Changing a nanobody against pyridoxamine 5'-phosphate oxidase

The target is Mycobacterium pyridoxamine 5'-phosphate oxidase: MAQRELEELSDAECFELLATGRVGRLVYQDDLGPLAVPVNYAMAGHDIVLRVEGGAKQAAMAQPMLAFEVDHVDEGQQSAWSVLVRGPGAEVDMERIPALLREMDGHFPKPWALGIHNVWLRIVPTTITGRRLGGQRRSW

The starting nanobody, numbered sequentially along its chain, is: QVQLVESGGGLVQVGGSLRLSCVVSGSLFNIATIGWYRQAPGKRREMVADINNFGLTDYAGSVKGRFTISRDNAKKTSYLQMNNVKPEDTGVYYCRLLYRYEYWGQGTQVTVSS

Predicted structure:
Amino acid sequence: MAQRELEELSDAECFELLATGRVGRLVYQDDLGPLAVPVNYAMAGHDIVLRVEGGAKQAAMAQPMLAFEVDHVDEGQQSAWSVLVRGPGAEVDMERIPALLREMDGHFPKPWALGIHNVWLRIVPTTITGRRLGGQRRSW
Amino acid sequence: QVQLVESGGGLVQVGGSLRLSCVVSGSLFNIATIGWYRQAPGKRREMVADINNFGLTDYAGSVKGRFTISRDNAKKTSYLQMNNVKPEDTGVYYCRLLYRYEYWGQGTQVTVSS
């Protein structure tokens, strides 16, 4: 008898899923309270590299802990997963990953207003959790 | 204050083995990513291996299958086991701790001779 259940993912499964995505949500605090902003990202090893607006980076770097969330819904397979990361923000070592940064630049939209510049932010994961939903409808 | 002290460097013959150690002071070790980097004369410091606080590792392509990074959180120590060393492995090996900021040790010299 097949069942569709919510499954808690291992750390390794969470990192594997992160490597498949391109968009996530950076979660941080500013003067108005919590924010969640969509960002393009890539993995450098197991760290998250993302491009953000300069004011957002300044606010994110001012706090000791960030959150980052990625999810995926596949309506055709009736499945979904989500991954939540917590960890500090850090600077990006531009010289270690120039190919990755060039690839990400090619996929990001250009700034819409003159004088606005995006900057790089890294998140070093210290906790990671994930959940997956999939399978067939439960039958009793 | 975070301090990193590398040890275990020295002279090793081509095809030989050497184990480097990095002892880290402070509480950040258990939640940080620990890495080993190396720098040959006249070259940039390059990544050799990383291990995060989840135990997940990454290796430079040039050392995969030959080098193994590990960590012992109780001893706040990372190890780099270097097997089947080659002349191009010669350089100063640095331990790096990454959390919010990067912290580096003083380096330990590895020289591979024929």

All structures and shifts in binding here come from computation, and none has been measured.

Problem: If the starting nanobody, our first parent, acquires N53S in CDR2, which way is binding predicted to move?

Solution: Upward, most likely. The contacts don't explain why. N53 hydrogen-bonds to the backbone of target T126, whereas the shorter serine only grazes target P125 and T126. The binder's Y99 also loses its contact with T126. This mutant becomes the parent.

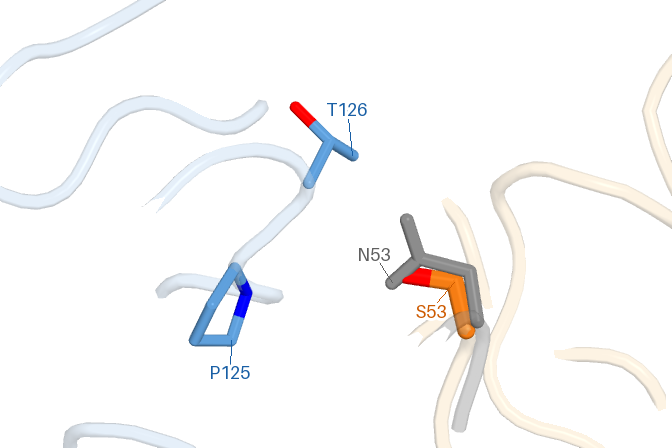
N53S beside target P125 and T126, with the old side chain gray, the new one orange and target residues blue. Here and below, any dashes link polar atoms that lie close in one sampled model; the description keeps to bonds found in a majority of the models.

Problem: I'm worried I31H+L56H might wreck binding. Should I be?

Solution: Yes, binding is predicted to worsen greatly, and the mutant cannot be placed reliably on the target. In the parent, I31 in CDR1 just brushes target T126, while L56 in CDR2 rests against target F15 and H46. A polar histidine may suit that ring-lined spot less well than leucine, but either change could be responsible.

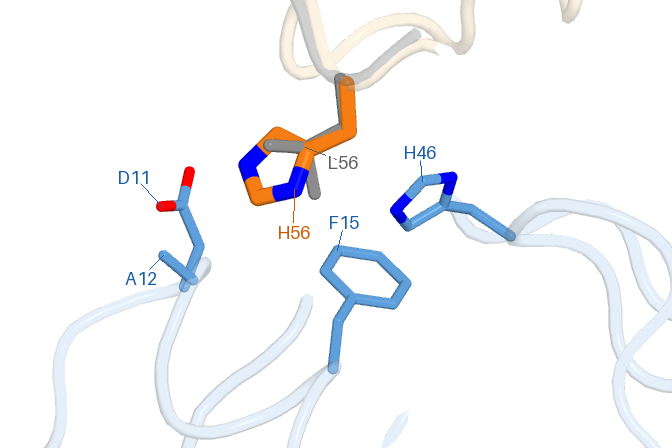
L56H with target D11, A12, F15 and H46.

Problem: Does Y99F+E102D, in CDR3, make the nanobody a weaker binder in the model?

Solution: Yes, a much weaker one by prediction, with no trustworthy bound structure. The parent's Y99 leans on target P88, and its E102 forms a salt bridge with target R96 while lying near the like-charged target D93. Both changes look mild, removing a hydroxyl and shortening an acid. The shorter acid may miss its partner, though the two effects cannot be separated.

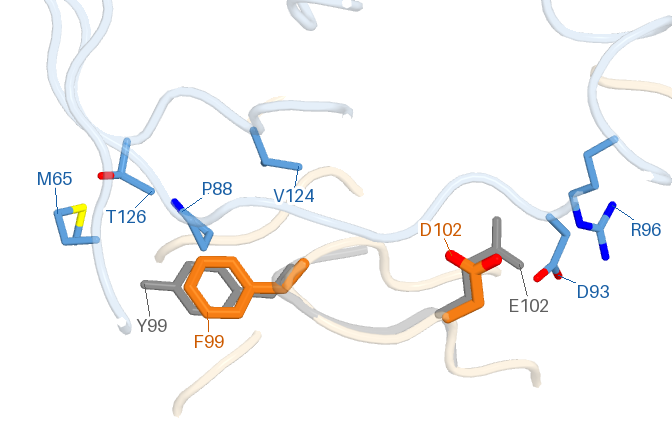
Y99F+E102D laid onto the parent's pose, with target M65, P88, D93, R96, V124 and T126.

Problem: What would you expect D58I+R100G to do to the strength of binding, if anything?

Solution: Probably weaken it severely, and the model finds no convincing fit. D58 in CDR2 touches target G45 and hydrogen-bonds to target H46. R100 in CDR3 hydrogen-bonds to the backbone of target M61 and Q63 and lies against P88. Neither isoleucine nor glycine can make side-chain hydrogen bonds, so the pair plausibly removes two anchors at once.

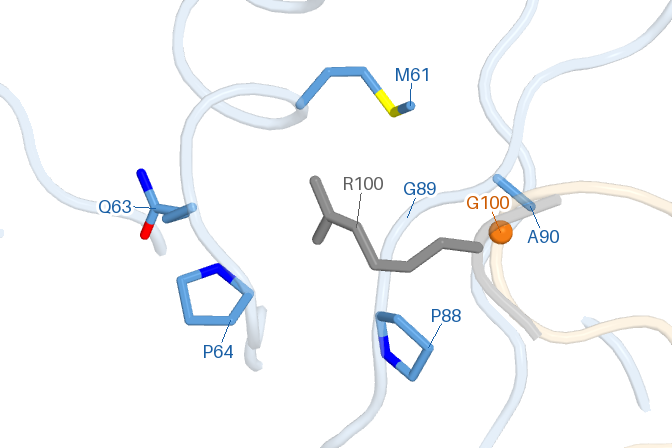
R100G laid onto the parent's pose, with target M61, Q63, P64 and P88 to A90.

Problem: Is L98Q+R100P expected to be affinity-enhancing or affinity-reducing?

Solution: It is expected to be strongly reducing, and the mutant's placement is uncertain. L98 in CDR3 nestles against target R122 and V124, where glutamine would offer a polar end in place of a greasy one. Proline lacks R100's hydrogen-bonding groups and restricts the loop's backbone. Either could account for the drop.

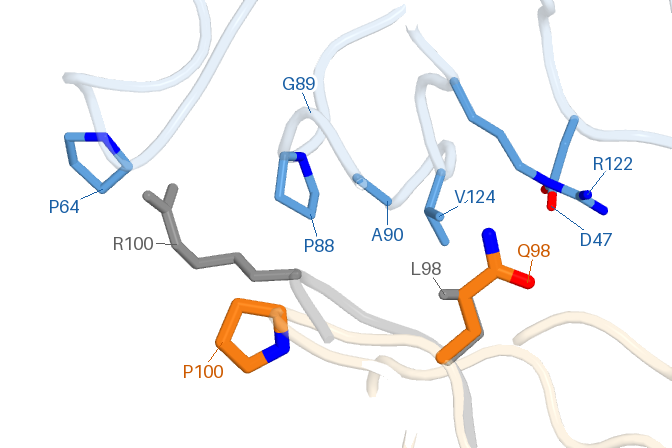
L98Q+R100P laid onto the parent's pose, with target D47, P64, P88 to A90, R122 and V124.

Problem: Suppose the parent picks up S53I+R100F. Where does predicted binding go?

Solution: Most likely far downward, with no dependable picture of the complex. Isoleucine adds branched bulk where serine skims target P125 and T126. Phenylalanine is large, like arginine, but cannot donate hydrogen bonds to the backbone of target M61 and Q63. That loss is a reasonable suspect, although position 53 may share the blame.

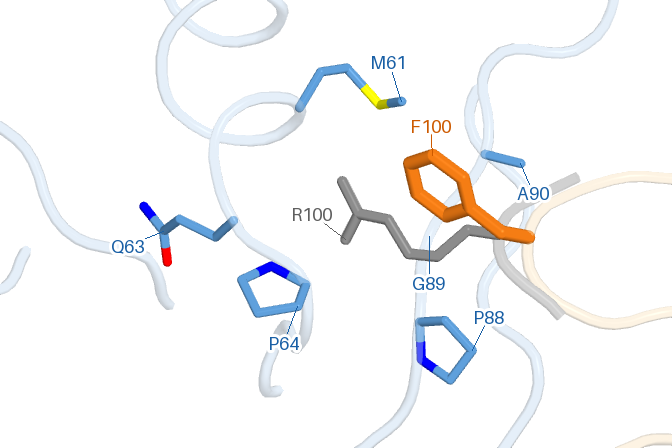
R100F with target M61, Q63, P64 and P88 to A90.

Problem: Should I be nervous about what F54Q might do to binding?

Solution: Yes, binding is predicted to fall steeply, and no credible docked arrangement emerges. F54 in CDR2 fits against target D11 and F15 and the stretch from P125 to I128, touching both a helix and a strand. This single change suggests that a flexible, polar amide is a poor substitute for a broad hydrophobic ring there.

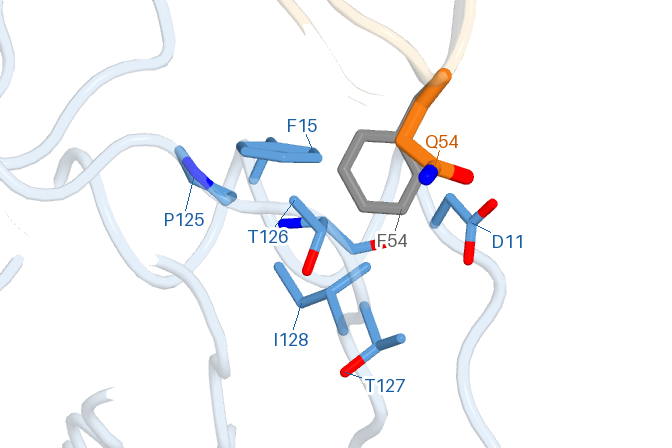
F54Q laid onto the parent's pose, with target D11, F15 and P125 to I128.

Problem: Is the nanobody predicted to bind more weakly with F54L?

Solution: Yes, weaker binding is predicted, though the drop is smaller than with glutamine. Leucine keeps phenylalanine's contacts with target F15, T126 and I128 but gives up D11, P125 and T127. Being hydrophobic seems to do part of the job, with the ring's size and shape doing the rest. The parent keeps F54.

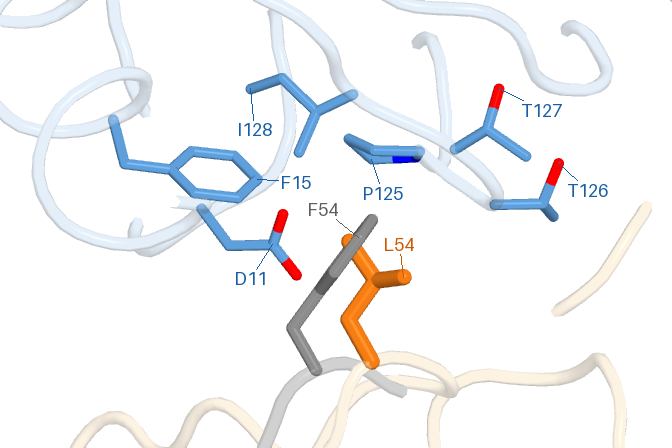
F54L with target D11, F15 and P125 to I128.

Problem: What effect, if any, would you expect from L56M+D58S?

Solution: It probably strengthens binding. In the model, methionine keeps leucine's contacts with target F15 and H46 and also reaches A12, as a longer, more flexible chain might. Serine gives up aspartate's contact with target G45 but still hydrogen-bonds to H46, so that bond needs no negative charge. Elsewhere, the binder's T33 gains a hydrogen bond to target D47. Neither change can be credited alone, and both join N53S in the new parent.

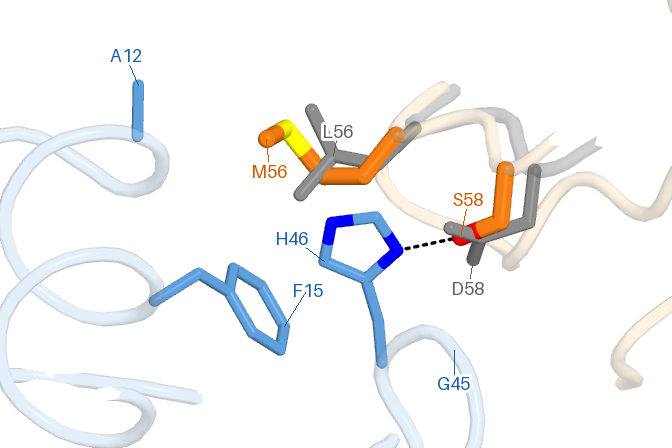
L56M+D58S with target A12, F15, G45 and H46.

Problem: Should F54H be expected to raise affinity or lower it?

Solution: It is expected to lower it sharply, leaving the binding position unresolved. Histidine is aromatic, but smaller and more polar than the phenylalanine that spans target D11, F15 and P125 to I128. Since leucine costs less than either histidine or glutamine, this patch appears to value hydrophobicity above merely having a ring.

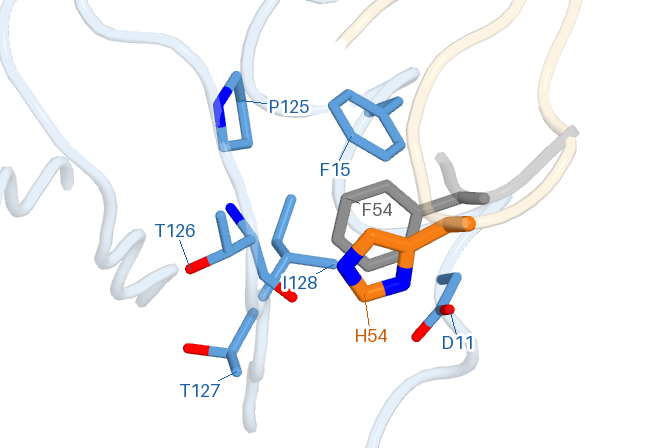
F54H with target D11, F15 and P125 to I128.

Problem: If the parent takes on R100W, in which direction does modelled binding move?

Solution: A long way down, most likely. Tryptophan still touches target P88, and it settles against P64 and hydrogen-bonds to its backbone. However, arginine's bonds to the backbone of target M61 and Q63 disappear, as does its main-chain bond with target E91. The binder's neighboring Y101 loses contact with E91 too. The new contacts apparently cannot replace those made by arginine, whose long, charged side chain suits backbone carbonyls.

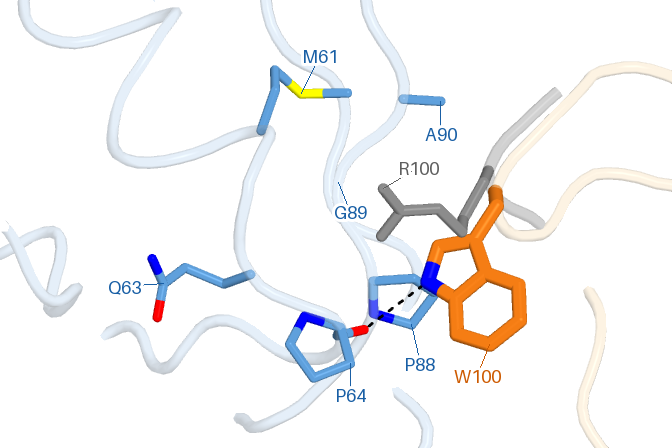
R100W with target M61, Q63, P64 and P88 to A90.

Problem: I'm concerned L98D+Y99F could spoil binding. Is there reason to be?

Solution: Yes, predicted binding is far worse, and the model cannot settle on a complex. Aspartate might seem a good partner for target R122, but it replaces leucine's nonpolar contact with that residue and V124 by a short, charged group. Y99F removes the hydroxyl from the ring beside target P88. Neither is tested alone, so the cause stays open.

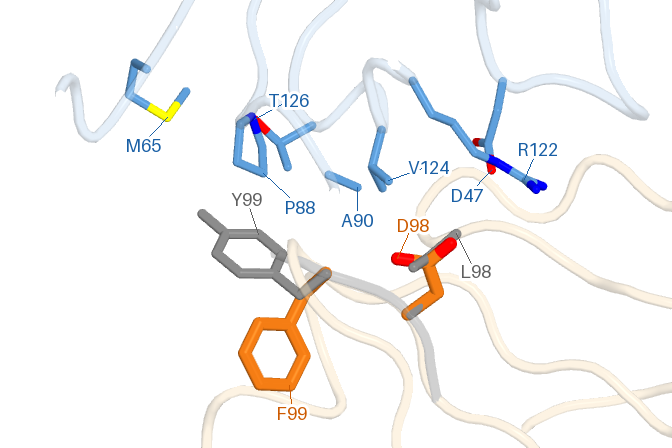
L98D+Y99F laid onto the parent's pose, with target D47, M65, P88, A90, R122, V124 and T126.

Problem: Does S53H+R100Y make for a weaker binder, as computed?

Solution: Yes, the computed binding is much weaker. Where serine makes only glancing contact, histidine presses against target T126 and hydrogen-bonds to its backbone. The binder's E102 also gains packing against target R96. Tyrosine, though, behaves like tryptophan: it touches target P64 and P88 and bonds to the P64 backbone, while the bonds to M61, Q63 and E91 vanish, along with the binder's Y101 contact with E91. That resemblance points to position 100, without clearing S53H.

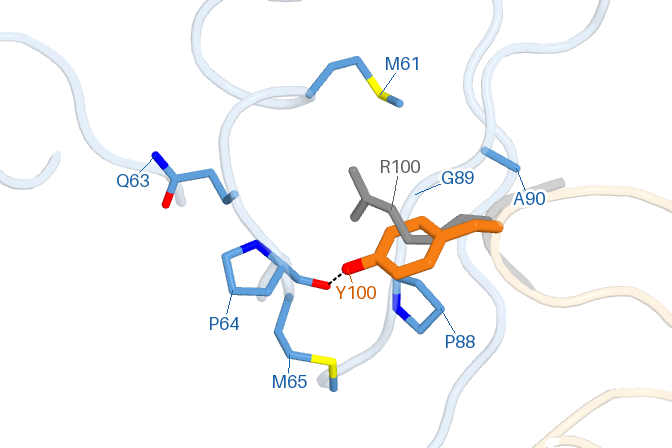
R100Y with target M61, Q63 to M65 and P88 to A90.

Problem: What would you expect T57S to do to binding strength?

Solution: Probably nothing much. This CDR2 position only brushes target H46 with either side chain, so threonine's extra methyl group seems to matter little. With no predicted gain, the parent keeps T57.

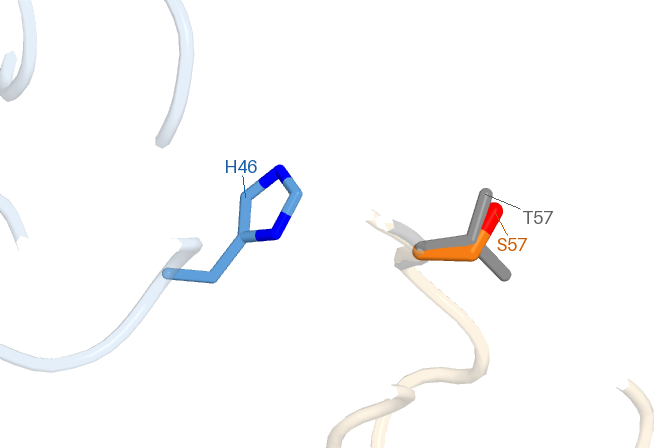
T57S beside target H46.

Problem: Is I31R expected to enhance affinity or reduce it?

Solution: It is expected to enhance it. Isoleucine lightly touches target V124 and T126, and arginine does the same while also grazing P125. It makes no salt bridge, but the binder's S53 gains a hydrogen bond to the backbone of target P125. The benefit may therefore be indirect, through a small shift in how the loops sit. I31R is carried forward.

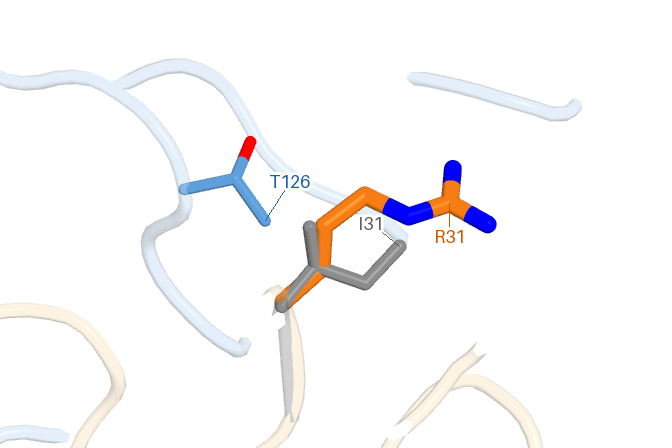
I31R beside target T126.

The best design overall combines I31R+N53S+L56M+D58S. It is predicted to bind far better than the starting nanobody, with moderate confidence in the modelled interface.

Its sequence is: QVQLVESGGGLVQVGGSLRLSCVVSGSLFNRATIGWYRQAPGKRREMVADINSFGMTSYAGSVKGRFTISRDNAKKTSYLQMNNVKPEDTGVYYCRLLYRYEYWGQGTQVTVSS

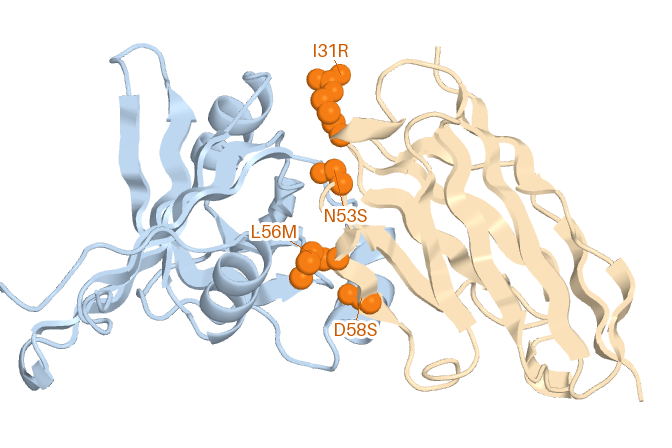
The whole final complex, with the target pale blue, the binder pale orange and side chains that differ from the start as orange spheres.

The predictions favor a binder built around two anchors. Position 54 wants a large hydrophobic ring against target F15 and P125 to I128, and position 100 wants arginine to hydrogen-bond to the backbone of target M61 and Q63. Around the first anchor, they favor serine at 53 and arginine at 31. They also favor, as a pair, methionine at 56 against target A12, F15 and H46, and serine at 58 bonding to H46. Position 57 tolerates serine or threonine.

The best model also keeps L98 against target A90, R122 and V124, Y99 against target P88, and E102 paired with target R96, although these positions are only ever changed in pairs. The binder's T33 hydrogen-bonds to target D47, and its framework residues Y37 and M47 meet target E103. The binder's own R96 sits near the like-charged target R96 and R122, a possible strain that goes untested.

Above all, the predictions argue against polar or smaller side chains at 54 and against replacing R100, even with an aromatic residue that makes new contacts. More tentatively, they discourage polar residues at 98 and the removal of Y99's hydroxyl.